# Swap by swap: an antibody against a Hymenobacter KTSC domain-containing protein

Target, KTSC domain-containing protein from Hymenobacter: MIGLRVAQQPRSPREPRLSRQVVDSQLVIKKVKRRPIRSTSLKAVGYEADTLALEIEYRNGRVVRYTGVSEAVYQALLTVPGKALFVEQVLEGSGYEREQVR

Starting antibody Fv, heavy chain (HC) and light chain (LC): VH: EVQLVESGPALVKPTQTLTLTCSFSGFSLSAPGTMVSWIRQPPGKALEWLALIGYIAGKDYITYSSSLKTRLTISKDTSKSQVVLTMTNMDPVDTATYYCARERFYRDLDSGIFDLWGRGTLVTVSS VL: QPVLTQPPSASGTPGQRVTISCSGSSSNFARTDVSWYQQVPGTAPKLLIYGNNKRPSGVPDRFSGSKSATSASLAISGLQSEDEADYYCAALEDIDTAIMVFGGGTKLTVL

Predicted starting complex, target first:
């Protein structure tokens, strides 16, 4: 696991493990809902506070998920211009657990 | 007292590297949407934005002007509440008053705003 | 890269209304907000208008601003001698990199 050297808040006591388990009746998958953003490089972003998951959708259809992202970081992404630069410098630079999910 | 103060050499020779320090008080780069920028103004001429630095969840957020980015480096010293600008290969046309300013960003505004300025420091580039 | 164009000078007499324009040549200008700065000679600039038309605390209501897709305007009504200054607009050059640009400035003379 790439260590996170950036300070981040302790995780909620709620475990996100339910998204992986198959239970008696149905698999409950918590999807990150993405919304369009104003950027020439990015198409949409989404955040799920319960799992601390931030997703970036690129215009070529790629989707990258970062895990362990605080809501403060998500709000900063929404606040500052230069969304693609923010992804490069803050998200990629912070060592978040990262997964290309599409 | 909320302020920014620029410091650095008044005279620099051509080809030398300029280092300017912005010492600020009364606010933090950790505050949401709060950054420090450098702006310069040659005597009798227009304002020119140079660079900004912010600090978001332990990471620097940095942008440079398109025309000067190969000559500029901006950094911070968190322990001293300082921002440092370095500009390489100085030339007489770089003679200007250099300002640091607080740049604020808000979710409902599509721009930064410079709501607090230092008094500026004149840097003359001459042989 | 886009340039913000201002007239180099403007003038008026006390009590008149004066406007100062700021024109953007790029499609990015339509998507950005403008701020205005007043610089009295020998001093640092100060924020006068932000978000196209909003005044910070302490700025008289005779200063107002507006913006269209291609132009922004600063209006000064009831012109006073202390309004003699340089005025600059500022906006994002590029929303992808957070680069700001200033207009060339307008020197306002009160006759």
């Amino acid at each position: 696991m790439i260590g996170l050297r950036v300070a981040q808040q302790p995780r909620s006591p709620r475990e996100p493990r339910l998204s992986r388990q198959v239970v008696d009746s149905q698999l409950v998958i918590k999807k990150v809902k993405r919304r369009p953003i104003r950027s020439t490089s990015l198409k949409a972003v989404g955040y799920e506070a319960d799992t601390l998951a931030l997703e970036i959708e690129y215009r070529n259809g790629r989707v990258v998920r970062y895990t362990g992202v605080s809501e403060a970081v998500y709000q900063a992404l929404l606040t500052v211009p230069g969304k693609a630069l923010f992804v490069e410098q803050v998200l990629e630079g912070s060592g978040y657990e990262r997964e290309q999910v599409r | 007292e909320v302020q920014l103060v620029e410091s650095g050499p008044a005279l620099v020779k051509p080809t030398q590297t300029l280092t300017l320090t912005c010492s600020f008080s009364g606010f933090s780069l950790s505050a949401p949407g709060t950054m420090v920028s450098w702006i310069r103004q040659p005597p009798g001429k227009a304002l020119e934005w140079l660079a900004l630095i912010g600090y978001i969840a332990g990471k620097d957020y940095i942008t440079y002007s398109s025309s000067l980015k190969t000559r500029l480096t901006i950094s911070k010293d968190t322990s001293k509440s300082q921002v440092v600008l370095t500009m390489t290969n100085m030339d007489p046309v770089d003679t200007a008053t250099y300002y640091c300013a607080r740049e604020r960003f808000y979710r409902d505004l599509d721009s930064g705003i410079f709501d607090l300025w230092g008094r500026g420091t004149l840097v003359t580039v001459s042989s | 890269q886009p340039v913000l164009t201002q007239p180099p000078s403007a003038s008026g007499t006390p009590g008149q209304r004066v406007t100062i324009s700021c024109s953007g040549s790029s499609s990015n200008f339509a998507r950005t907000d403008v701020s205005w700065y007043q610089q009295v000679p020998g001093t640092a600039p100060k924020l006068l208008i932000y978000g196209n038309n909003k005044r910070p605390s302490g700025v008289p209501d005779r200063f107002s601003g507006s913006k269209s897709a291609t132009s922004a305007s600063l209006a000064i009504s009831g012109l006073q001698s202390e309004d003699e200054a340089d005025y600059y607009c500022a906006a994002l050059e590029d929303i992808d990199t957070a680069i700001m640009v200033f207009g060339g400035g307008t020197k306002l003379t009160v006759l």

Every structure and outcome below is a model's computed view of the interface, not a lab measurement. Antibody residues are numbered sequentially along each chain.

## HC Gly58 to Asp

Gly58 sits in CDR-H2 and makes no lasting contact with the target. Does giving it an acidic side chain change anything?

Prediction: the candidate is about as good a predicted binder as the parent, which stays. Asp58 finds no lasting target contact either, so the added charge probably has nothing close enough to work on.

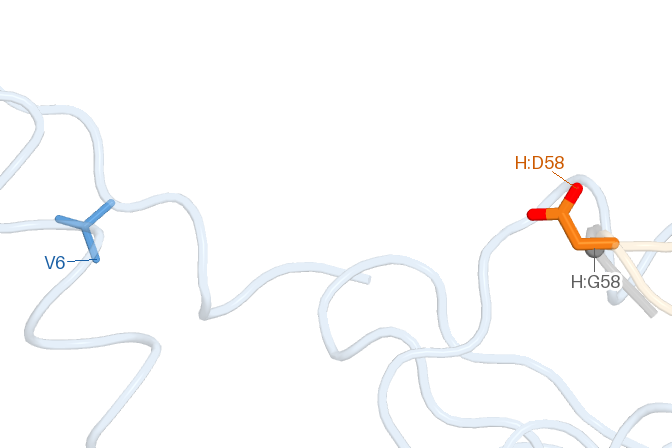
HC Gly58 to Asp beside target Val6, with the old side chain in gray, the new one in orange and the target in blue. Here and below, any dashes link polar atoms that lie close in one sampled model; a bond that most other predictions lack is treated as absent in the text.

## HC Asp60 to Ile, LC Leu92 to Phe, LC Asp96 to Tyr

HC Asp60, in CDR-H2, only grazes target Gln89. In CDR-L3, LC Leu92 rests against Pro81, while LC Asp96 hydrogen-bonds to Ser39 and Thr40. What happens when all three become larger and less acidic?

Prediction: this is a much poorer predicted binder, and the parent stays. The model finds no placement it trusts, so there are no new contacts to read. Losing the acid that serves Ser39 and Thr40 may contribute, but the three swaps can't be separated.

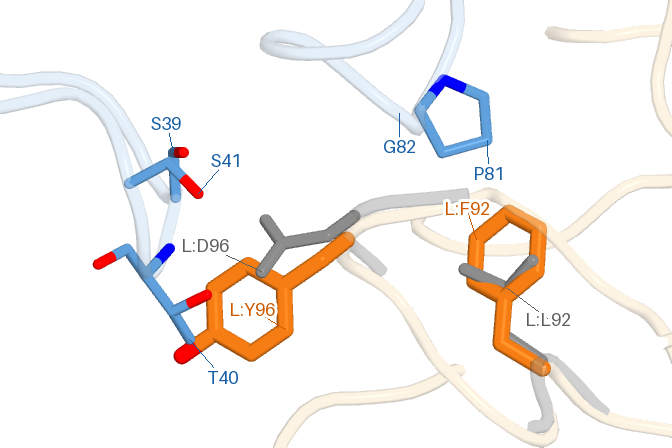
LC Asp96 to Tyr and LC Leu92 to Phe, laid onto the earlier design's pose, near target Ser39, Thr40, Ser41, Pro81 and Gly82.

## HC Tyr106 to Phe

Tyr106, in CDR-H3, has only slight contact with target Thr79. Does it need its hydroxyl?

Prediction: there is no real difference in predicted binding, so the parent stays. Phe106 touches Thr79 just as lightly. The hydroxyl had no hydrogen bond to the target, which probably explains why losing it costs little.

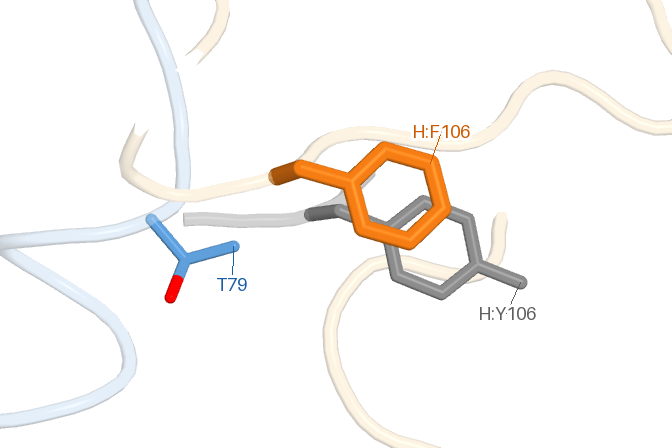
HC Tyr106 to Phe beside target Thr79.

## LC Ile95 to Pro

Ile95 lies in CDR-L3, where its backbone hydrogen-bonds with the backbone of target Gly82. Can proline do better here?

Prediction: yes, the candidate is a better predicted binder and becomes the new parent, carrying Pro95 forward. Pro95 now rests against Ser39 and Thr40, and its backbone pairs with Lys83 as well as Gly82. HC Tyr61 also gains a hydrogen bond to the backbone of Phe86. Proline's compact, stiff shape probably suits this tight stretch of loop.

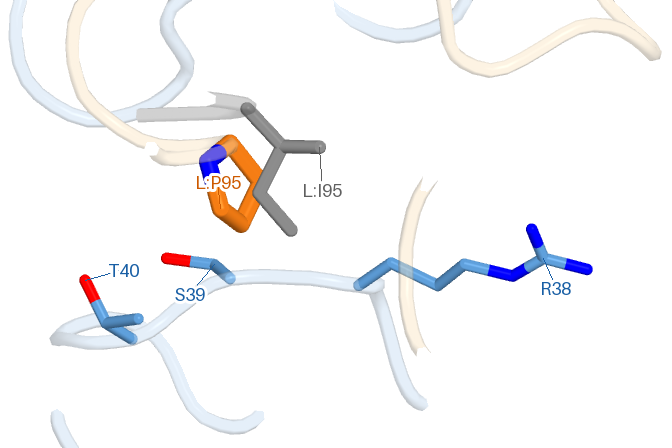
LC Ile95 to Pro beside target Arg38, Ser39 and Thr40.

## HC Phe105 to Trp, HC Tyr106 to Phe, HC Arg107 to Glu

All three sit in CDR-H3. Phe105 lies against target Thr79, Val80 and Pro81, and Tyr106 grazes Thr79. Arg107 hydrogen-bonds to Gln75 and rests on Leu78, but sits near Arg35, a like charge. Does a wider ring, a lost hydroxyl and a reversed charge help?

Prediction: this trio is a poorer predicted binder, leaving the parent in place. Trp105 lets go of Thr79, and Glu107 keeps Leu78 but loses the Gln75 hydrogen bond, without forming a salt bridge to Arg35. That lost polar contact may matter, though no single swap can be blamed.

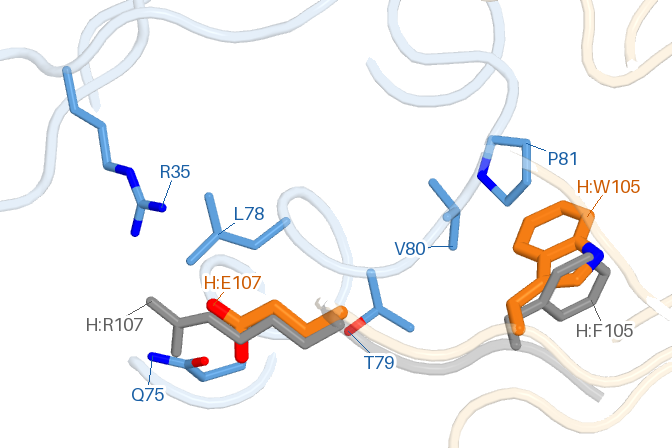
HC Arg107 to Glu and HC Phe105 to Trp among target Arg35, Gln75, Leu78, Thr79, Val80 and Pro81.

## HC Phe105 to Trp, HC Tyr106 to Phe, LC Arg31 to Leu

The same two aromatic swaps return, with Arg107 left alone. The third is in CDR-L1, where LC Arg31 sits near target Arg59, another like charge. Does removing that charge pay off?

Prediction: the result is roughly level with the parent, which is kept. Trp105 again gives up Thr79, Phe106 moves against Met1, and Leu31 only brushes Arg38, Ser39 and Thr40. Relief from the like charges may offset losses elsewhere, but the contacts don't settle it.

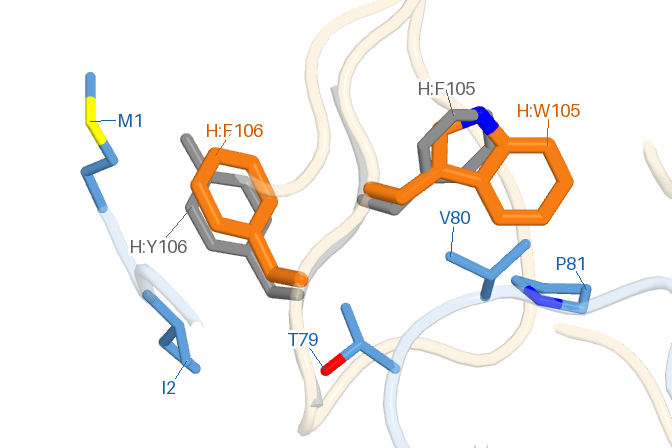
HC Phe105 to Trp and HC Tyr106 to Phe near target Met1, Ile2, Thr79, Val80 and Pro81.

## HC Ile56 to Tyr, HC Arg107 to His, LC Asp96 to Ser

HC Ile56, in CDR-H2, nestles among target Val80, Phe86 and Val90. HC Arg107 holds Gln75 and Leu78. LC Asp96 hydrogen-bonds to Ser39, Thr40 and Ser41, and its backbone pairs with Ala84 and Leu85. Can the interface absorb all three changes?

Prediction: it can't, by the model's account. The candidate is a much poorer predicted binder, with no trustworthy placement, and the parent stays. Tyrosine brings bulk and a polar group to a greasy pocket, and serine lacks aspartate's charge. Either could hurt, but the trio hides which does.

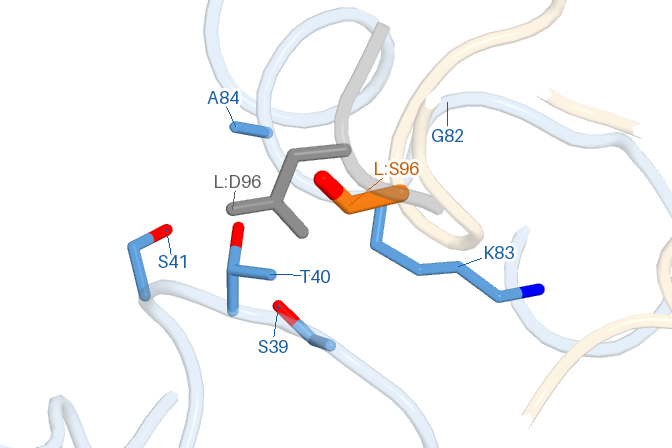
LC Asp96 to Ser, laid onto the earlier design's pose, near target Ser39, Thr40, Ser41, Gly82, Lys83 and Ala84.

## HC Lys59 to Gln, LC Pro95 to Tyr, LC Asp96 to Gly

HC Lys59, in CDR-H2, hydrogen-bonds to the backbone of target Gly93 and lies along Ser94. LC Pro95 and Asp96 hold the stretch from Ser39 to Ser41 and pair with the backbone from Gly82 to Leu85. Which of these contacts survive?

Prediction: a much poorer predicted binder results, so the parent stands. Gln59 keeps its hydrogen bond to Gly93. Tyr95, however, touches only Arg38, and Gly96 merely grazes Thr40 and Gly82. The light chain swaps therefore look the likelier cause, since glycine has no side chain to offer those hydroxyls.

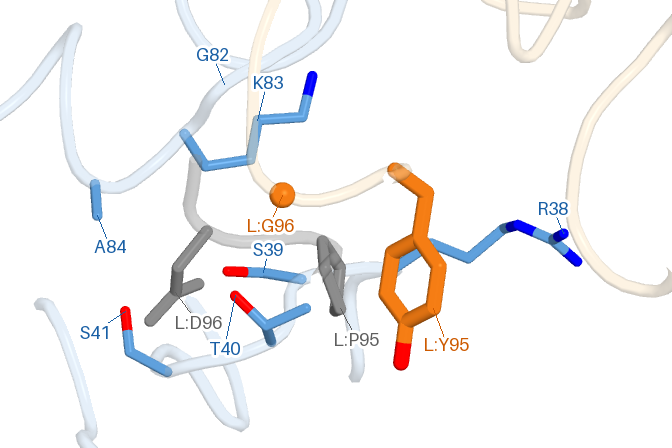
LC Asp96 to Gly and LC Pro95 to Tyr near target Arg38, Ser39, Thr40, Ser41, Gly82, Lys83 and Ala84.

## HC Tyr106 to Phe, HC Arg107 to Glu, HC Asp110 to Ala

All three are in CDR-H3. Tyr106 grazes target Thr79, Arg107 holds Gln75 and Leu78 close to Arg35, and Asp110 forms a salt bridge with Arg38. Is it worth giving up that salt bridge?

Prediction: the candidate is a better predicted binder. It becomes the parent, so Phe106, Glu107 and Ala110 are carried forward with LC Pro95. Phe106 now lies against Leu4, Arg5 and Val6, Glu107 forms a salt bridge with Arg35, and Ala110 still touches Arg38. LC Tyr50 also reaches Ile2 and Leu4. The added greasy contact may help, but the three swaps share the credit.

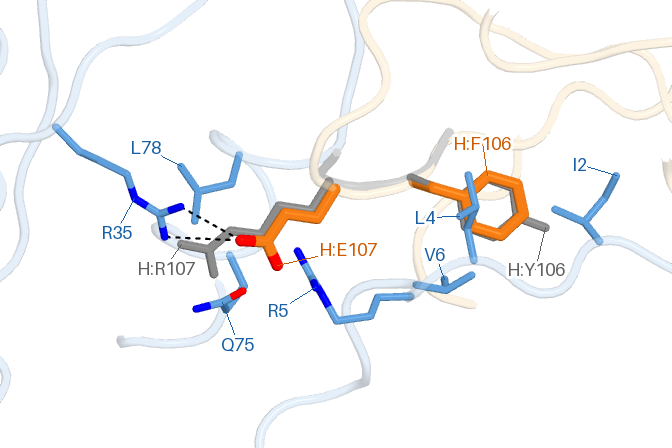
HC Arg107 to Glu and HC Tyr106 to Phe, with the old binder laid onto the new pose, near target Ile2, Leu4, Arg5, Val6, Arg35, Gln75 and Leu78.

## HC Phe105 to Trp, HC Ser111 to Gly, LC Asp94 to Asn

HC Phe105 lies against target Thr79, Val80 and Pro81. HC Ser111, also in CDR-H3, has no lasting contact, and LC Asp94, in CDR-L3, hydrogen-bonds to Thr40. Does tryptophan fare better in this parent?

Prediction: it is a poorer predicted binder, and the parent remains. Trp105 keeps only Pro81, while Asn94 retains its hydrogen bond to Thr40. The larger ring may fit less well, though that remains a guess with three swaps together.

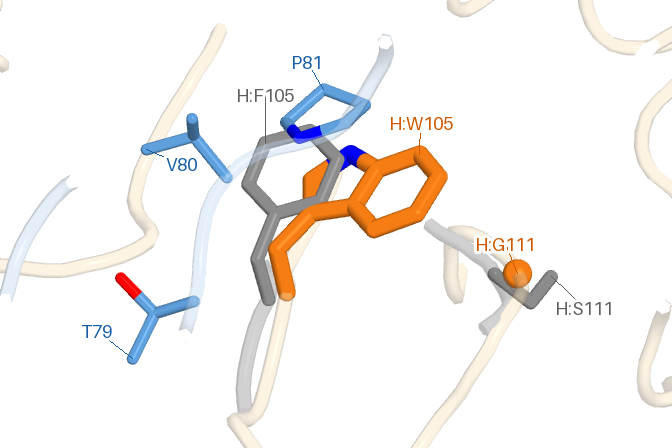
HC Phe105 to Trp and HC Ser111 to Gly near target Thr79, Val80 and Pro81.

## HC Phe106 to Leu, LC Asp33 to Tyr, LC Leu92 to Phe

HC Phe106 covers target Leu4, Arg5 and Val6. LC Asp33, in CDR-L1, forms a salt bridge with Arg38, and LC Leu92 rests against Pro81. Can other side chains hold these spots?

Prediction: the candidate is a much poorer predicted binder, and the parent stays. Leu106 keeps only Leu4, and Tyr33 hydrogen-bonds to Arg38 but has no charge to pair with it. Phe92 still meets Pro81, yet HC Glu107 loses both Arg35 and Leu78. The lost charge pairing and smaller side chain may each contribute.

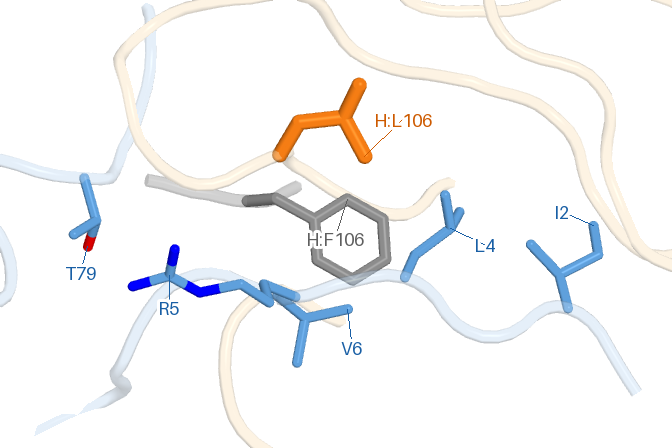
HC Phe106 to Leu near target Ile2, Leu4, Arg5, Val6 and Thr79.

## HC Glu107 to Arg

Glu107 forms a salt bridge with target Arg35 and rests on Leu78. What if the original arginine returns alone?

Prediction: predicted binding hardly moves, so the parent keeps its glutamate. Arg107 sits near Arg35 again but regains its hydrogen bond to Gln75, and Leu78 stays covered. One polar contact probably makes up for the other.

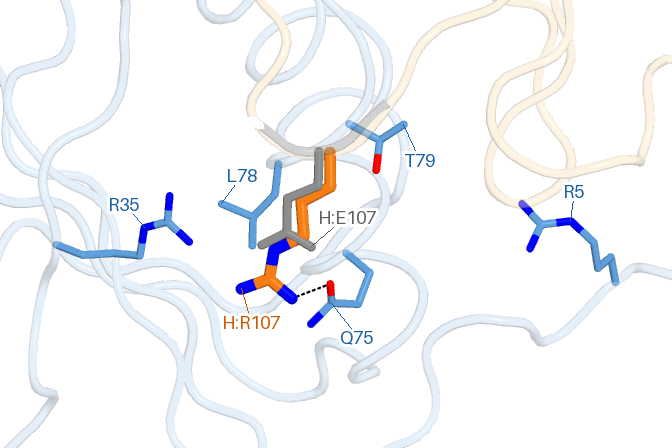
HC Glu107 to Arg near target Arg5, Arg35, Gln75, Leu78 and Thr79.

## LC Tyr50 to Lys

Tyr50, a framework residue, lies against target Ile2 and Leu4 and hydrogen-bonds to the backbone of Gly3. Is that contact essential?

Prediction: apparently not, as the candidate is on a par with the parent, which stays. Lys50 makes no lasting contact, and HC Phe106 also loses Leu4, Arg5 and Val6. The contacts don't explain why so much can go at so little predicted cost.

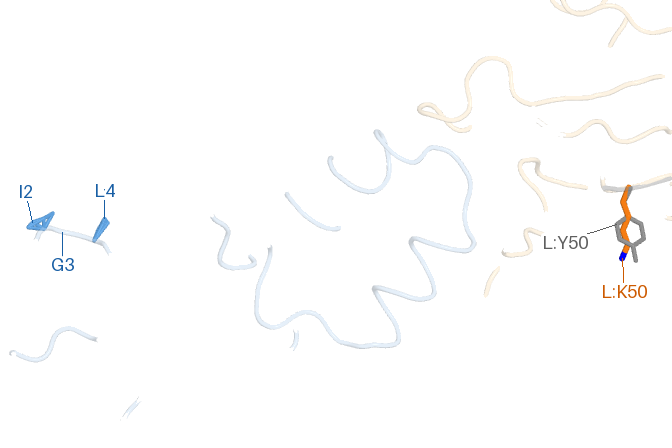
LC Tyr50 to Lys near target Ile2, Gly3 and Leu4.

## HC Glu107 to Ser

Glu107 is tested again, this time against a small, uncharged side chain. Does the salt bridge to target Arg35 earn its place?

Prediction: the candidate matches the parent closely as a predicted binder, and the parent is retained. Ser107 loses Arg35 but still touches Leu78. The salt bridge probably adds little here.

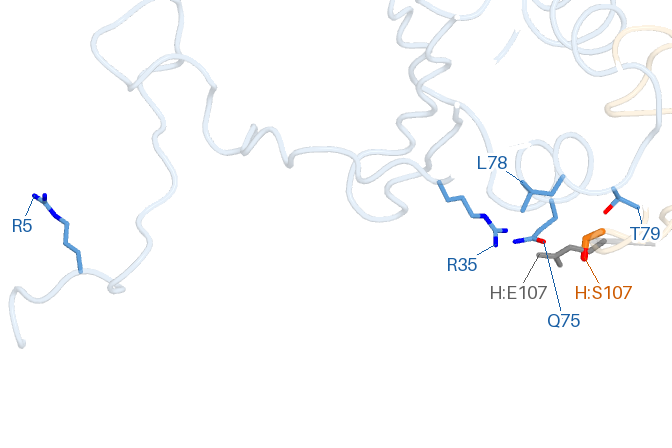
HC Glu107 to Ser near target Arg5, Arg35, Gln75, Leu78 and Thr79.

## HC Asp108 to Gly

Asp108, in CDR-H3, forms a salt bridge with target Arg5, and its backbone hydrogen-bonds to Arg38. What is the side chain worth?

Prediction: very little, since the two are nearly equal predicted binders and the parent stays. Gly108 loses Arg5 but keeps the backbone hydrogen bond to Arg38, which may be the more useful contact.

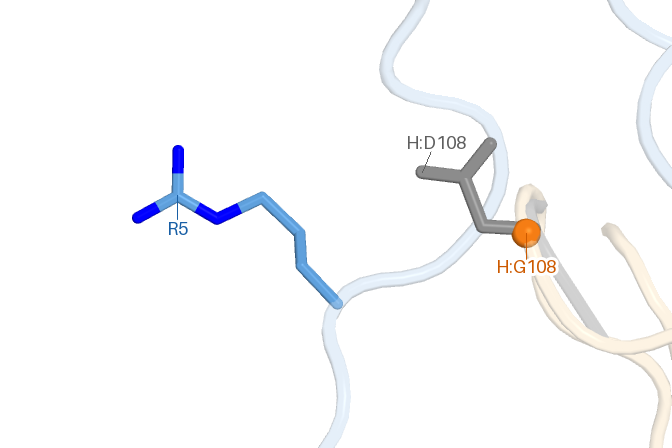
HC Asp108 to Gly beside target Arg5.

## LC Pro95 to Ile

Pro95 rests against target Arg38, Ser39 and Thr40, and its backbone pairs with Gly82 and Lys83. Does the original isoleucine still fit?

Prediction: it is a much poorer predicted binder, so proline stays in the parent. Ile95 loses Thr40 and the pairing with Lys83, and LC Asp94 loses its hydrogen bond to Thr40. Isoleucine's bulkier, more flexible side chain probably suits this spot less well.

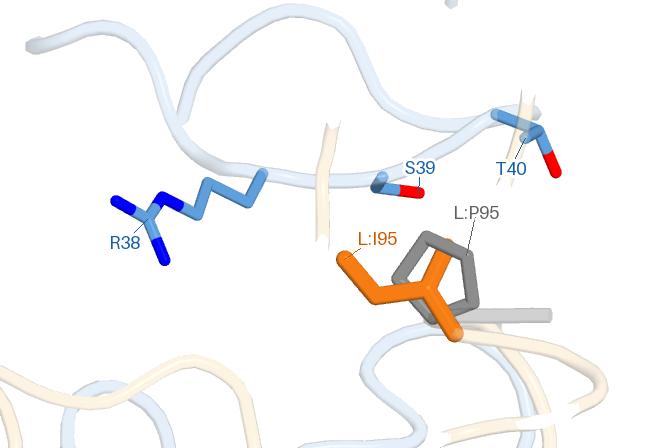
LC Pro95 to Ile beside target Arg38, Ser39 and Thr40.

## HC Ser30 to Ala, HC Phe105 to Tyr, LC Pro95 to Gly

HC Ser30, in CDR-H1, has no lasting contact. HC Phe105 lies against target Thr79, Val80 and Pro81, and LC Pro95 holds Arg38, Ser39 and Thr40. Can glycine replace proline in this company?

Prediction: the candidate is a poorer predicted binder, and the parent stays. Tyr105 keeps all of Phe105's contacts. Gly95 has no side chain to rest on the target, and its backbone pairs with Lys83 but not Gly82. Proline's loss is the likelier cause, though not an isolated one.

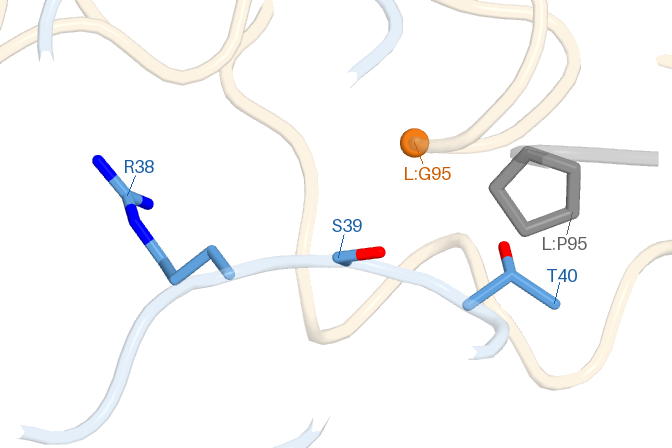
LC Pro95 to Gly beside target Arg38, Ser39 and Thr40.

## The final design

The overall best is the parent carrying HC Phe106, HC Glu107, HC Ala110 and LC Pro95. It is a much better predicted binder than the starting antibody.

Final antibody Fv, HC and LC: VH: EVQLVESGPALVKPTQTLTLTCSFSGFSLSAPGTMVSWIRQPPGKALEWLALIGYIAGKDYITYSSSLKTRLTISKDTSKSQVVLTMTNMDPVDTATYYCARERFFEDLASGIFDLWGRGTLVTVSS VL: QPVLTQPPSASGTPGQRVTISCSGSSSNFARTDVSWYQQVPGTAPKLLIYGNNKRPSGVPDRFSGSKSATSASLAISGLQSEDEADYYCAALEDPDTAIMVFGGGTKLTVL

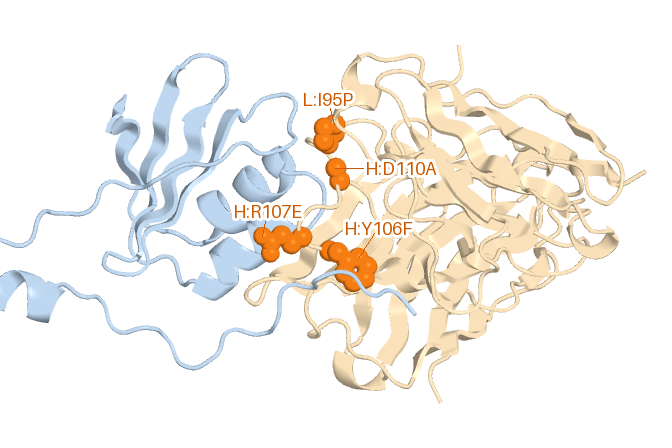
The whole final complex, target in pale blue and binder in pale orange, with the side chains that differ from the start as orange spheres.

## What this target wants from a binder

The predictions favor proline at LC 95, the clearest lesson here. Changing isoleucine to proline helps on its own, and changing it back hurts badly. Tyrosine and glycine also appear only in poorer candidates.

Beside it, LC 96 favors aspartate, whose acid serves target Ser39, Thr40 and Ser41. Tyrosine, serine and glycine all accompany large predicted losses, though always with other swaps. LC Asp33, paired with Arg38, and LC Leu92, against Pro81, also look best left alone, with the same doubt.

On the heavy chain, the ridge from Thr79 to Pro81 favors phenylalanine at 105. No candidate with tryptophan or tyrosine there improves on its parent. The greasy patch of Val80, Phe86 and Val90 suits Ile56, while Lys59 and Tyr61 reach the target's backbone with hydrogen bonds. Of these, only Ile56 and Lys59 are varied, and never alone.

Some contacts look more valuable than they prove. HC 107 tolerates glutamate, arginine or serine in the final parent, and HC Asp108 and LC Tyr50 can each be replaced at little predicted cost. Phenylalanine at HC 106 is neutral alone in the starting design and part of a later gain, so its own share is unknown.

The predictions therefore favor protecting the LC 95 and 96 pair first, keeping greasy side chains against Val80 and Pro81, and not counting on every salt bridge to pay.